# Side-chain recognition between a nanobody and a gammaproteobacterial cytoplasmic protein

The starting design was a 118-residue nanobody directed against a cytoplasmic protein from Gammaproteobacteria. All structures and binding effects described here were computed, not measured.

Target sequence, possibly one domain of the protein: MSYIDKLIEEKLGGDESRVAELFENDSIFDELIANGKNSDWYHFEPKTYDGEYFIKAGIGYACYQQDRGQKSHSMSFSDIHQAAIHYFTNAGYIKAPKQKNKWWQFWA

Starting nanobody: EVQLQASGGGLVQPGGSLRLSCAASGITIDDYRMSWYRQAPGKQREVVATIFIGGFLWYQDSVEGRFTISRDMAKNTVYLQMNSLKPEDTAVYFCNASRVHRKRVDYWGQGTQVTVSS

In silico complex, binder last:
Amino acid sequence: MSYIDKLIEEKLGGDESRVAELFENDSIFDELIANGKNSDWYHFEPKTYDGEYFIKAGIGYACYQQDRGQKSHSMSFSDIHQAAIHYFTNAGYIKAPKQKNKWWQFWA
Amino acid sequence: EVQLQASGGGLVQPGGSLRLSCAASGITIDDYRMSWYRQAPGKQREVVATIFIGGFLWYQDSVEGRFTISRDMAKNTVYLQMNSLKPEDTAVYFCNASRVHRKRVDYWGQGTQVTVSS
Repeated sequence: MSYIDKLIEEKLGGDESRVAELFENDSIFDELIANGKNSDWYHFEPKTYDGEYFIKAGIGYACYQQDRGQKSHSMSFSDIHQAAIHYFTNAGYIKAPKQKNKWWQFWA
Repeated sequence: EVQLQASGGGLVQPGGSLRLSCAASGITIDDYRMSWYRQAPGKQREVVATIFIGGFLWYQDSVEGRFTISRDMAKNTVYLQMNSLKPEDTAVYFCNASRVHRKRVDYWGQGTQVTVSS
């Protein structure tokens, strides 16, 4: 069980759909980093291991995939909550809402 | 049983266009991160374009502005429109459906060859 799963159980009553609520401010990253394992699939600091990354990047946040040393799928966010929603939706914790408007499809 | 059926490859001259299709069965494509990968001889397979779960789009730098990924939910199909093709785009292109929820799940289609040559 990863540390984020333990936090979901402890603080959110096991409701993983609410995981983005854990991301109120940057202090959550300190907690996640201190309890992270190299064997995790989800990483919250830069590492050399394969997986899905969600890190603080300057004054904002970055999400990306790392595979055999190559980064891909990089997305940048200024808002921590929007970054967490993106990250955990694509990690299967949050169910994506029905799409009514595709204006966001131009982001890269 | 999950199947991803990729098609639309071919031989085209530099500057030409092709449209790849990936018809999915056994999954609903909006539940997965849907990607096109490509692999040239002697190189590692690399991601080219992705529709994230939630609908955000991502492109590799070398194809941004030239390639457009899209989907048709009624046909459960993902497309890659490839414009302004270059010889370096020559590769086998693969459709991928990916989901990571405590355990990684990947589904891969058979490849379709794209050859850009004068």

With each chain numbered sequentially, the nanobody's CDR2 lay across target strand and loop residues from Ser72 to Met75 and the helix bearing His86, Thr89 and Asn90. In CDR1, Arg33 formed a salt bridge with target Glu52. CDR3 reached the target's Trp41, Tyr42 and Ala91 to Tyr93, while its Arg102 paired with target Asp5 and Glu16.

Each variant was compared with the parent sequence, meaning the best design up to that point. All substitutions were in the nanobody.

## 1. G55E

Gly55 in CDR2 only grazed target Trp104. The model suggested that G55E left affinity about where it was, and the parent sequence was kept. The glutamate brushed target Gln99 and Lys102, and neighbouring Phe56 reached target Phe77. Position 55 was probably too peripheral for the charge to matter.

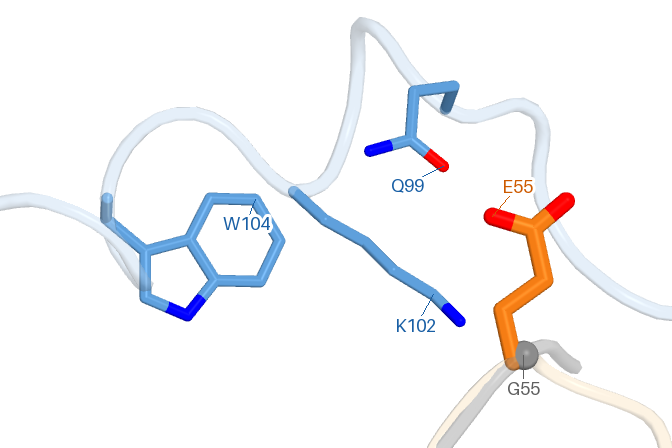
G55E is shown with target Gln99, Lys102 and Trp104, the close-ups using gray for the old side chain, orange for the new and blue for the target. Dashes in these pictures mark polar contacts in a single prediction; the discussion ignores those that don't recur across predictions.

## 2. V100A

Val100 in CDR3 made a backbone hydrogen bond to target Tyr42. The predicted interaction with the V100A variant was essentially unaffected, so valine stayed. Alanine kept the bond and rested against Tyr42, although nanobody Arg102 lost its own backbone bond to that residue. The main chain seemed more important here than the side chain.

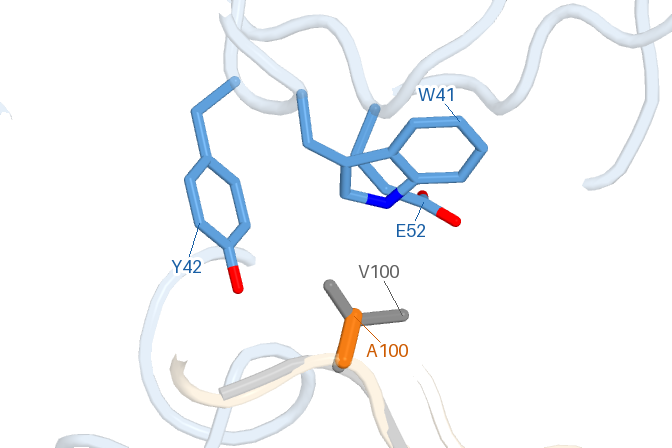
V100A is shown with target Trp41, Tyr42 and Glu52.

## 3. T50I

Thr50 in CDR2 lay against target loop residue His73 and hydrogen-bonded to it. In the prediction, T50I looked like a large step backward and was rejected. The variant could not be placed reliably on the target. Isoleucine lacks the hydroxyl and adds bulk, either of which might disturb the fit to histidine.

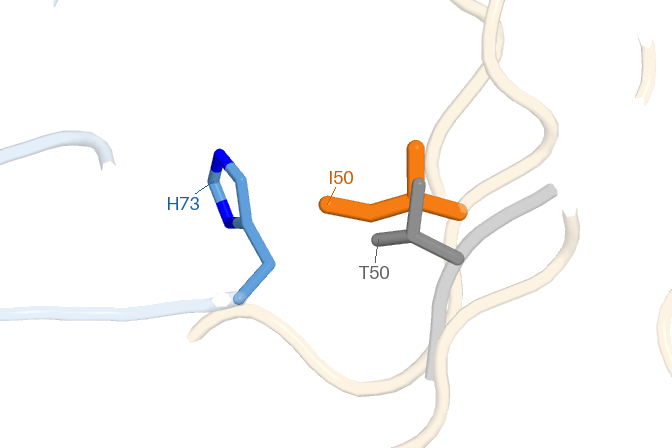
T50I is shown with target His73.

## 4. S35L

Ser35 in CDR1 made only glancing contact with target His73. Introducing S35L kept predicted affinity about level, and it was not adopted. Leucine was equally marginal, but the nanobody shifted. It gained hydrogen bonds to target Gln65 and the Arg68 backbone, while its Phe52 left target Met75 and His86. These changes may have offset one another.

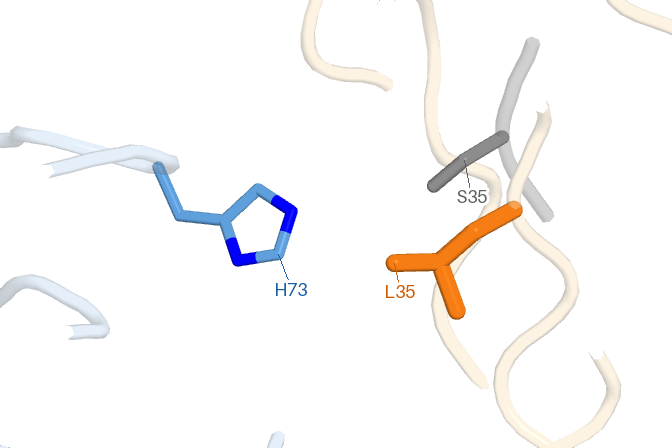
S35L is shown with target His73.

## 5. F52R

Phe52 in CDR2 nestled among target His73, Met75, His86 and Asn90. The model suggested that F52R left affinity far lower than before, and the variant was discarded. No dependable binding geometry emerged. A flexible, charged side chain was probably a poor substitute for a flat nonpolar ring between histidines and methionine.

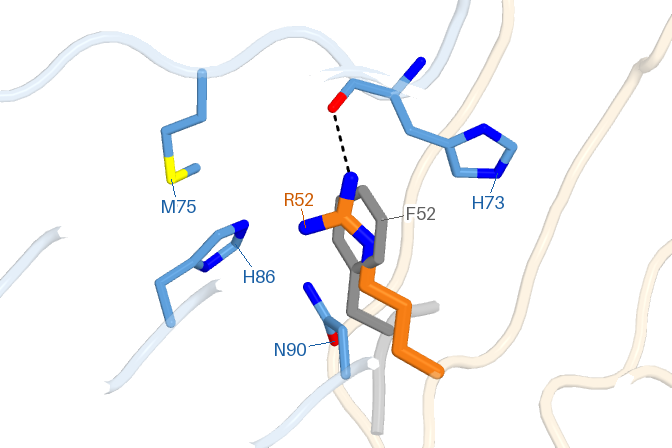
F52R is shown with target His73, Met75, His86 and Asn90.

## 6. H101K

His101 in CDR3 hydrogen-bonded to target Glu16 and lay along Ala91, Gly92 and Tyr93. The computed interaction with the H101K variant hardly changed, so histidine remained. Lysine formed a salt bridge with Glu16, made backbone hydrogen bonds to Tyr42 and Ala91, and still touched Gly92 and Tyr93. The cost of stripping water from the charges may have cancelled any benefit.

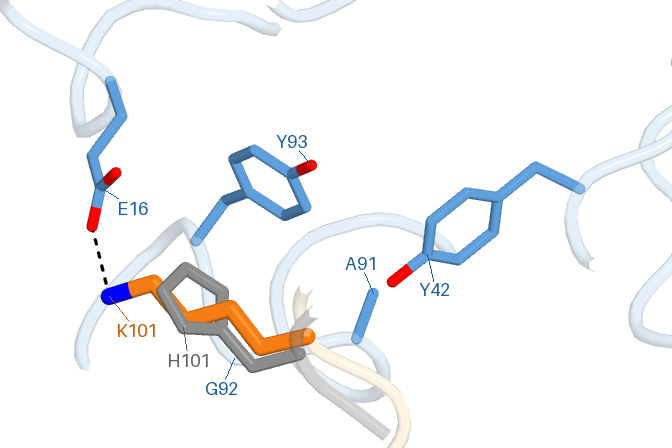
H101K is shown with target Glu16, Tyr42, Ala91, Gly92 and Tyr93.

## 7. F52S

F52S replaced the CDR2 ring lying among target His73, Met75, His86 and Asn90 with serine. In the model it looked like a major setback and was dropped. Serine hydrogen-bonded to Asn90 but lost the ring's packing, and adjacent Ile53 lost its contact with target Thr89 and its backbone bond to Asn90. The vacated space apparently loosened the neighbouring interface too.

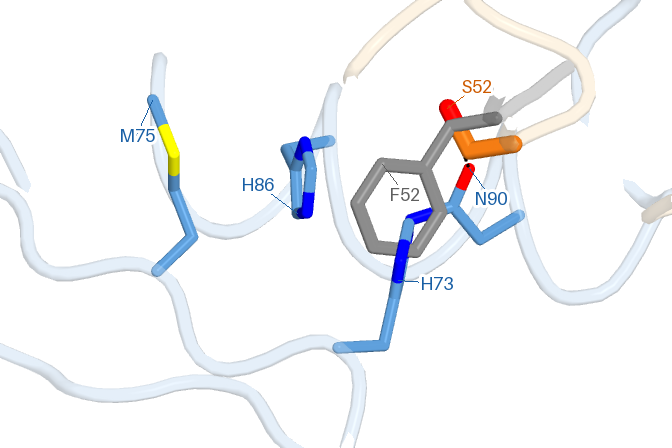
F52S is shown with target His73, Met75, His86 and Asn90.

## 8. H101L

H101L put leucine where histidine had bonded to target Glu16 and touched Ala91 to Tyr93. The substitution kept predicted affinity roughly unchanged and was not carried forward. Leucine retained only the Ala91 contact, and nanobody Phe56 lost touch with target Met75. Since histidine, lysine and leucine fared alike, a polar link from this position to Glu16 appeared dispensable.

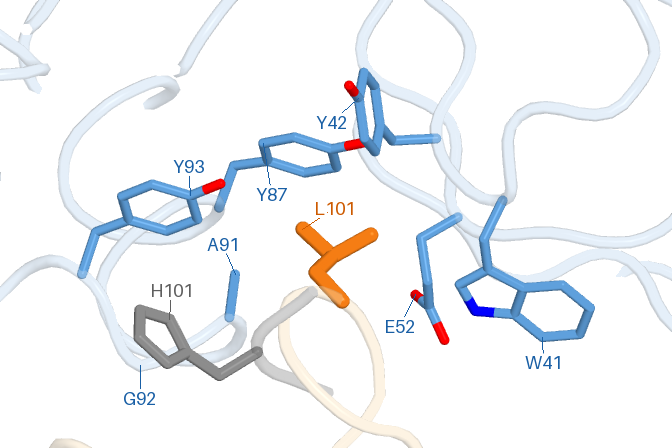
H101L is shown with target residues including Tyr42, Ala91, Gly92 and Tyr93.

## 9. R104E

Arg104 in CDR3 rested on target loop residue Trp41. The model suggested that R104E left affinity higher than before, and this variant became the parent sequence. Glutamate made no persistent target contact, while nanobody Phe56 gained one with target Phe77. That contact had also appeared with G55E without benefit, so the contacts did not explain the improvement.

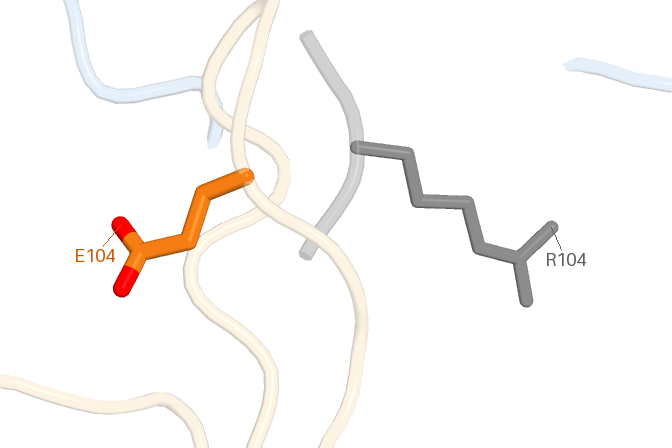
R104E is shown with the old binder laid onto the new pose and no target residue close enough to draw.

## 10. R33G

Arg33 in CDR1 formed a salt bridge with Glu52 on a target strand. The predicted interaction with the R33G variant suffered severely, and arginine was retained. Glycine had no lasting target contact. Nanobody Trp58 gained a hydrogen bond to the target's Ser74 backbone, but Ile53 left target Thr89 and Val100 lost its bond to target Tyr42. The ion pair probably helped position the loops, although glycine's flexibility could also have contributed.

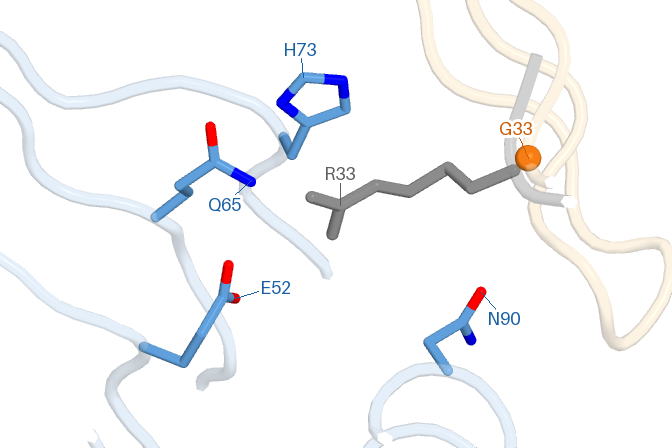
R33G is shown with target Glu52, Gln65, His73 and Asn90.

## 11. F52S

F52S was made again, now alongside Glu104, with Phe52 still contacting target His73, Met75, His86 and Asn90. It looked far worse than the parent sequence in the prediction and was rejected. This time the complex had no reliable arrangement, consistent with serine being too small to replace the ring in either background.

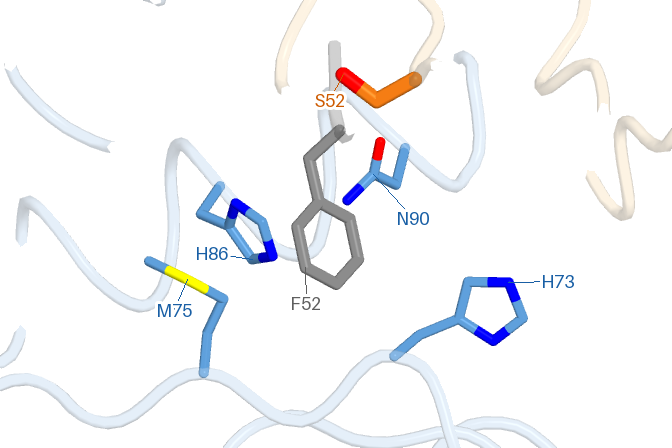
F52S is shown with target His73, Met75, His86 and Asn90.

## 12. F56L

Phe56 in CDR2 covered target strand residues Met75 and Phe77 and helical His86. Introducing F56L raised predicted affinity, and the variant carrying both R104E and F56L became the parent sequence. Leucine kept Met75 and Phe77 but gave up His86. A smaller aliphatic group may have fitted this nonpolar patch more comfortably, though the contacts alone did not account for the gain.

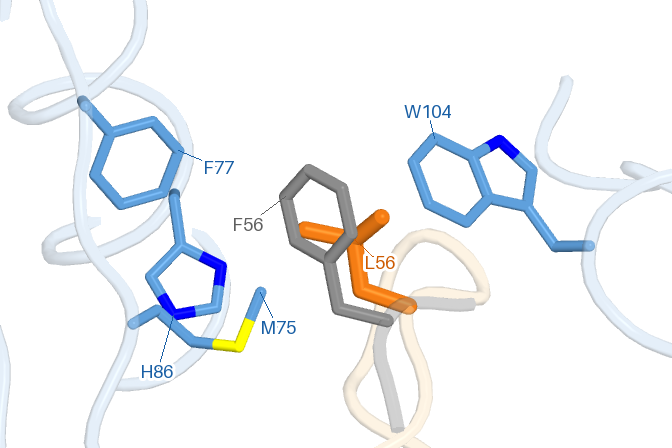
F56L is shown with target Met75, Phe77, His86 and Trp104.

## 13. F52Y

F52Y added a hydroxyl to the ring seated among target His73, Met75, His86 and Asn90. The model suggested that it left affinity much lower, so phenylalanine stayed. Tyrosine preserved those contacts and hydrogen-bonded to the His73 backbone. Elsewhere, nanobody Asp30 reached target Lys98, and Arg102 lost its backbone bond to target Tyr42. These differences hardly explained so large a loss, but the hydroxyl may have been costly to bury or accommodate.

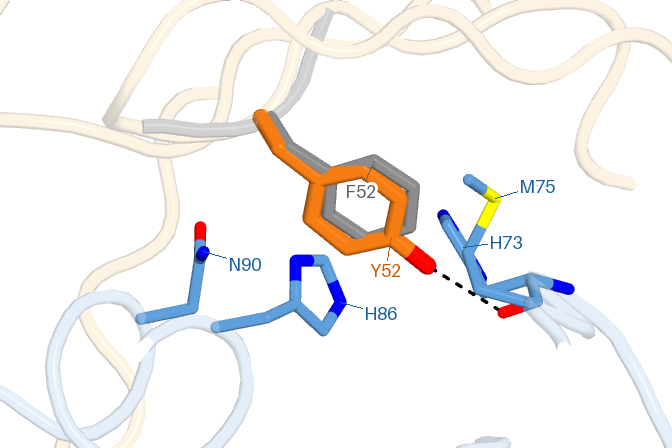
F52Y is shown with target His73, Met75, His86 and Asn90.

## 14. D31G

Asp31 in CDR1 had no consistent contact with the target. The modelled interaction with the D31G variant was largely unaffected, and the parent sequence stood. Glycine was likewise out of contact, suggesting that this side chain had little part in recognition.

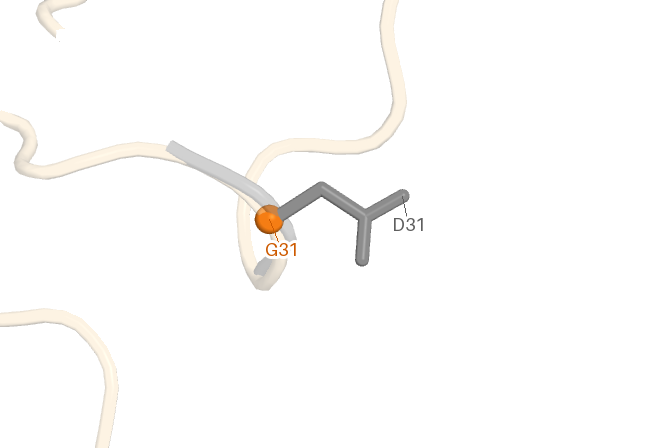
D31G is shown with no target residue close enough to draw.

## 15. F52N

F52N placed an amide where the ring had met target His73, Met75, His86 and Asn90. In the prediction it looked like a steep decline and was set aside. Asparagine touched His86 and Asn90 but not His73 or Met75, while nanobody Leu56 picked up His86. The short polar group seemed unable to span the site.

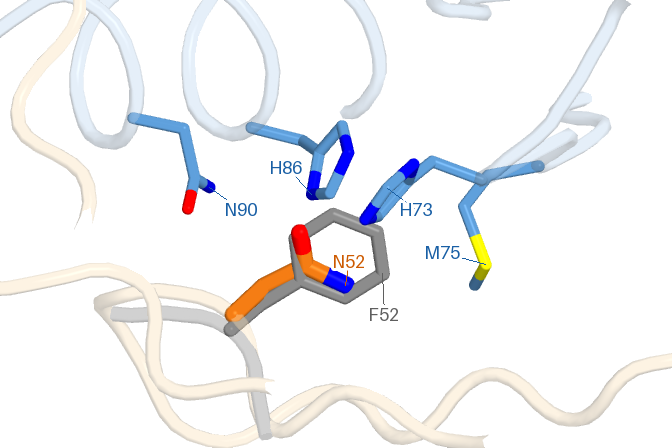
F52N is shown with target His73, Met75, His86 and Asn90.

## 16. T50Q

T50Q exchanged the threonine that touched and hydrogen-bonded to target His73 for glutamine. The substitution sharply lowered predicted affinity and was not kept. As with isoleucine, the variant's position on the target was uncertain. Glutamine can form hydrogen bonds, so the position probably required threonine's compact size or precisely placed hydroxyl, beyond mere polarity.

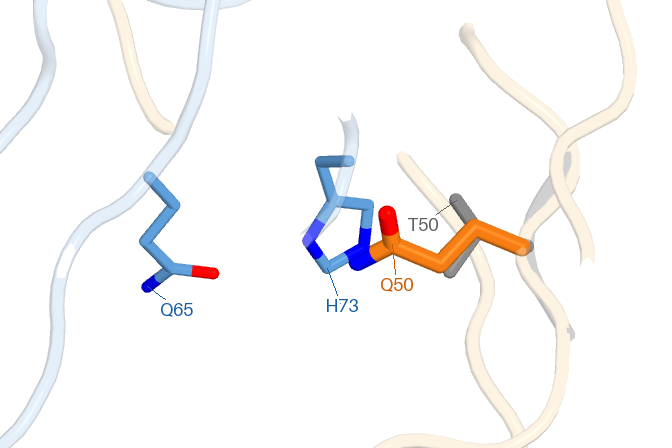
T50Q is shown with target Gln65 and His73, the variant laid onto the earlier design's pose.

## 17. L57Y

Leu57 in CDR2 just skimmed target Met75. The model suggested that L57Y left affinity much as it was, and leucine remained. Tyrosine made the same faint contact, so the larger ring apparently found little extra surface to engage.

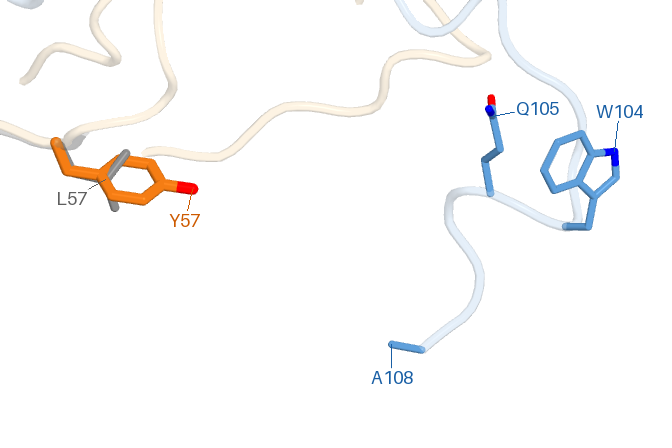
L57Y is shown with target Trp104, Gln105 and Ala108.

## 18. F52L

F52L substituted an aliphatic group for the ring contacting target His73, Met75, His86 and Asn90. The predicted interaction suffered heavily, and the variant was rejected. Leucine reached His73, Met75 and Asn90 but missed His86, while nanobody Arg33 gained contact with Asn90. Hydrophobicity alone seemed insufficient without the shape of the phenyl ring.

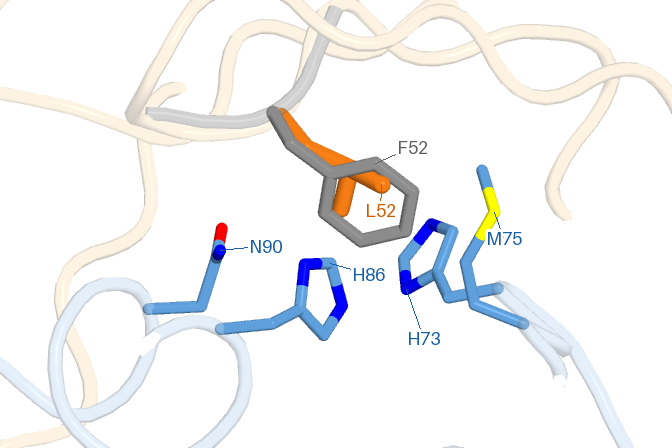
F52L is shown with target His73, Met75, His86 and Asn90.

## What the predictions favored

The best design carried F56L and R104E. It was predicted to bind far better than the starting nanobody, with moderate confidence in the modelled interface.

Final nanobody: EVQLQASGGGLVQPGGSLRLSCAASGITIDDYRMSWYRQAPGKQREVVATIFIGGLLWYQDSVEGRFTISRDMAKNTVYLQMNSLKPEDTAVYFCNASRVHRKEVDYWGQGTQVTVSS

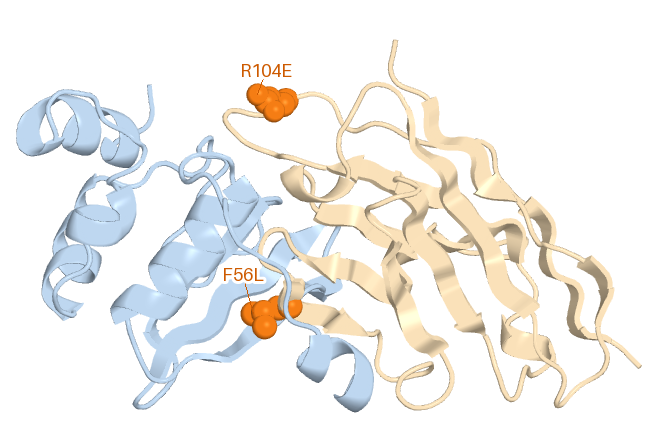
The final complex is shown with the target in pale blue, the nanobody in pale orange and the side chains that differ from the start as orange spheres.

The predictions favored a binder with phenylalanine at position 52, set among target His73, Met75, His86 and Asn90, a compact threonine at 50 to bond with His73, and arginine at 33 to pair with target Glu52. Leucine was preferred to phenylalanine at 56, against target Met75 and Phe77, and glutamate to arginine at 104, for reasons the contacts left open. Nanobody Ile53, Trp58 and Arg102 also lay in the interface, the last pairing with target Asp5 and Glu16, but their requirements went untested. Positions 31, 35, 55, 57, 100 and 101 tolerated the substitutions tried without clear gain.

The changes to avoid, according to the predictions, were enlarging Thr50, removing the Arg33 side chain, and replacing Phe52, even with a residue as similar as tyrosine or leucine.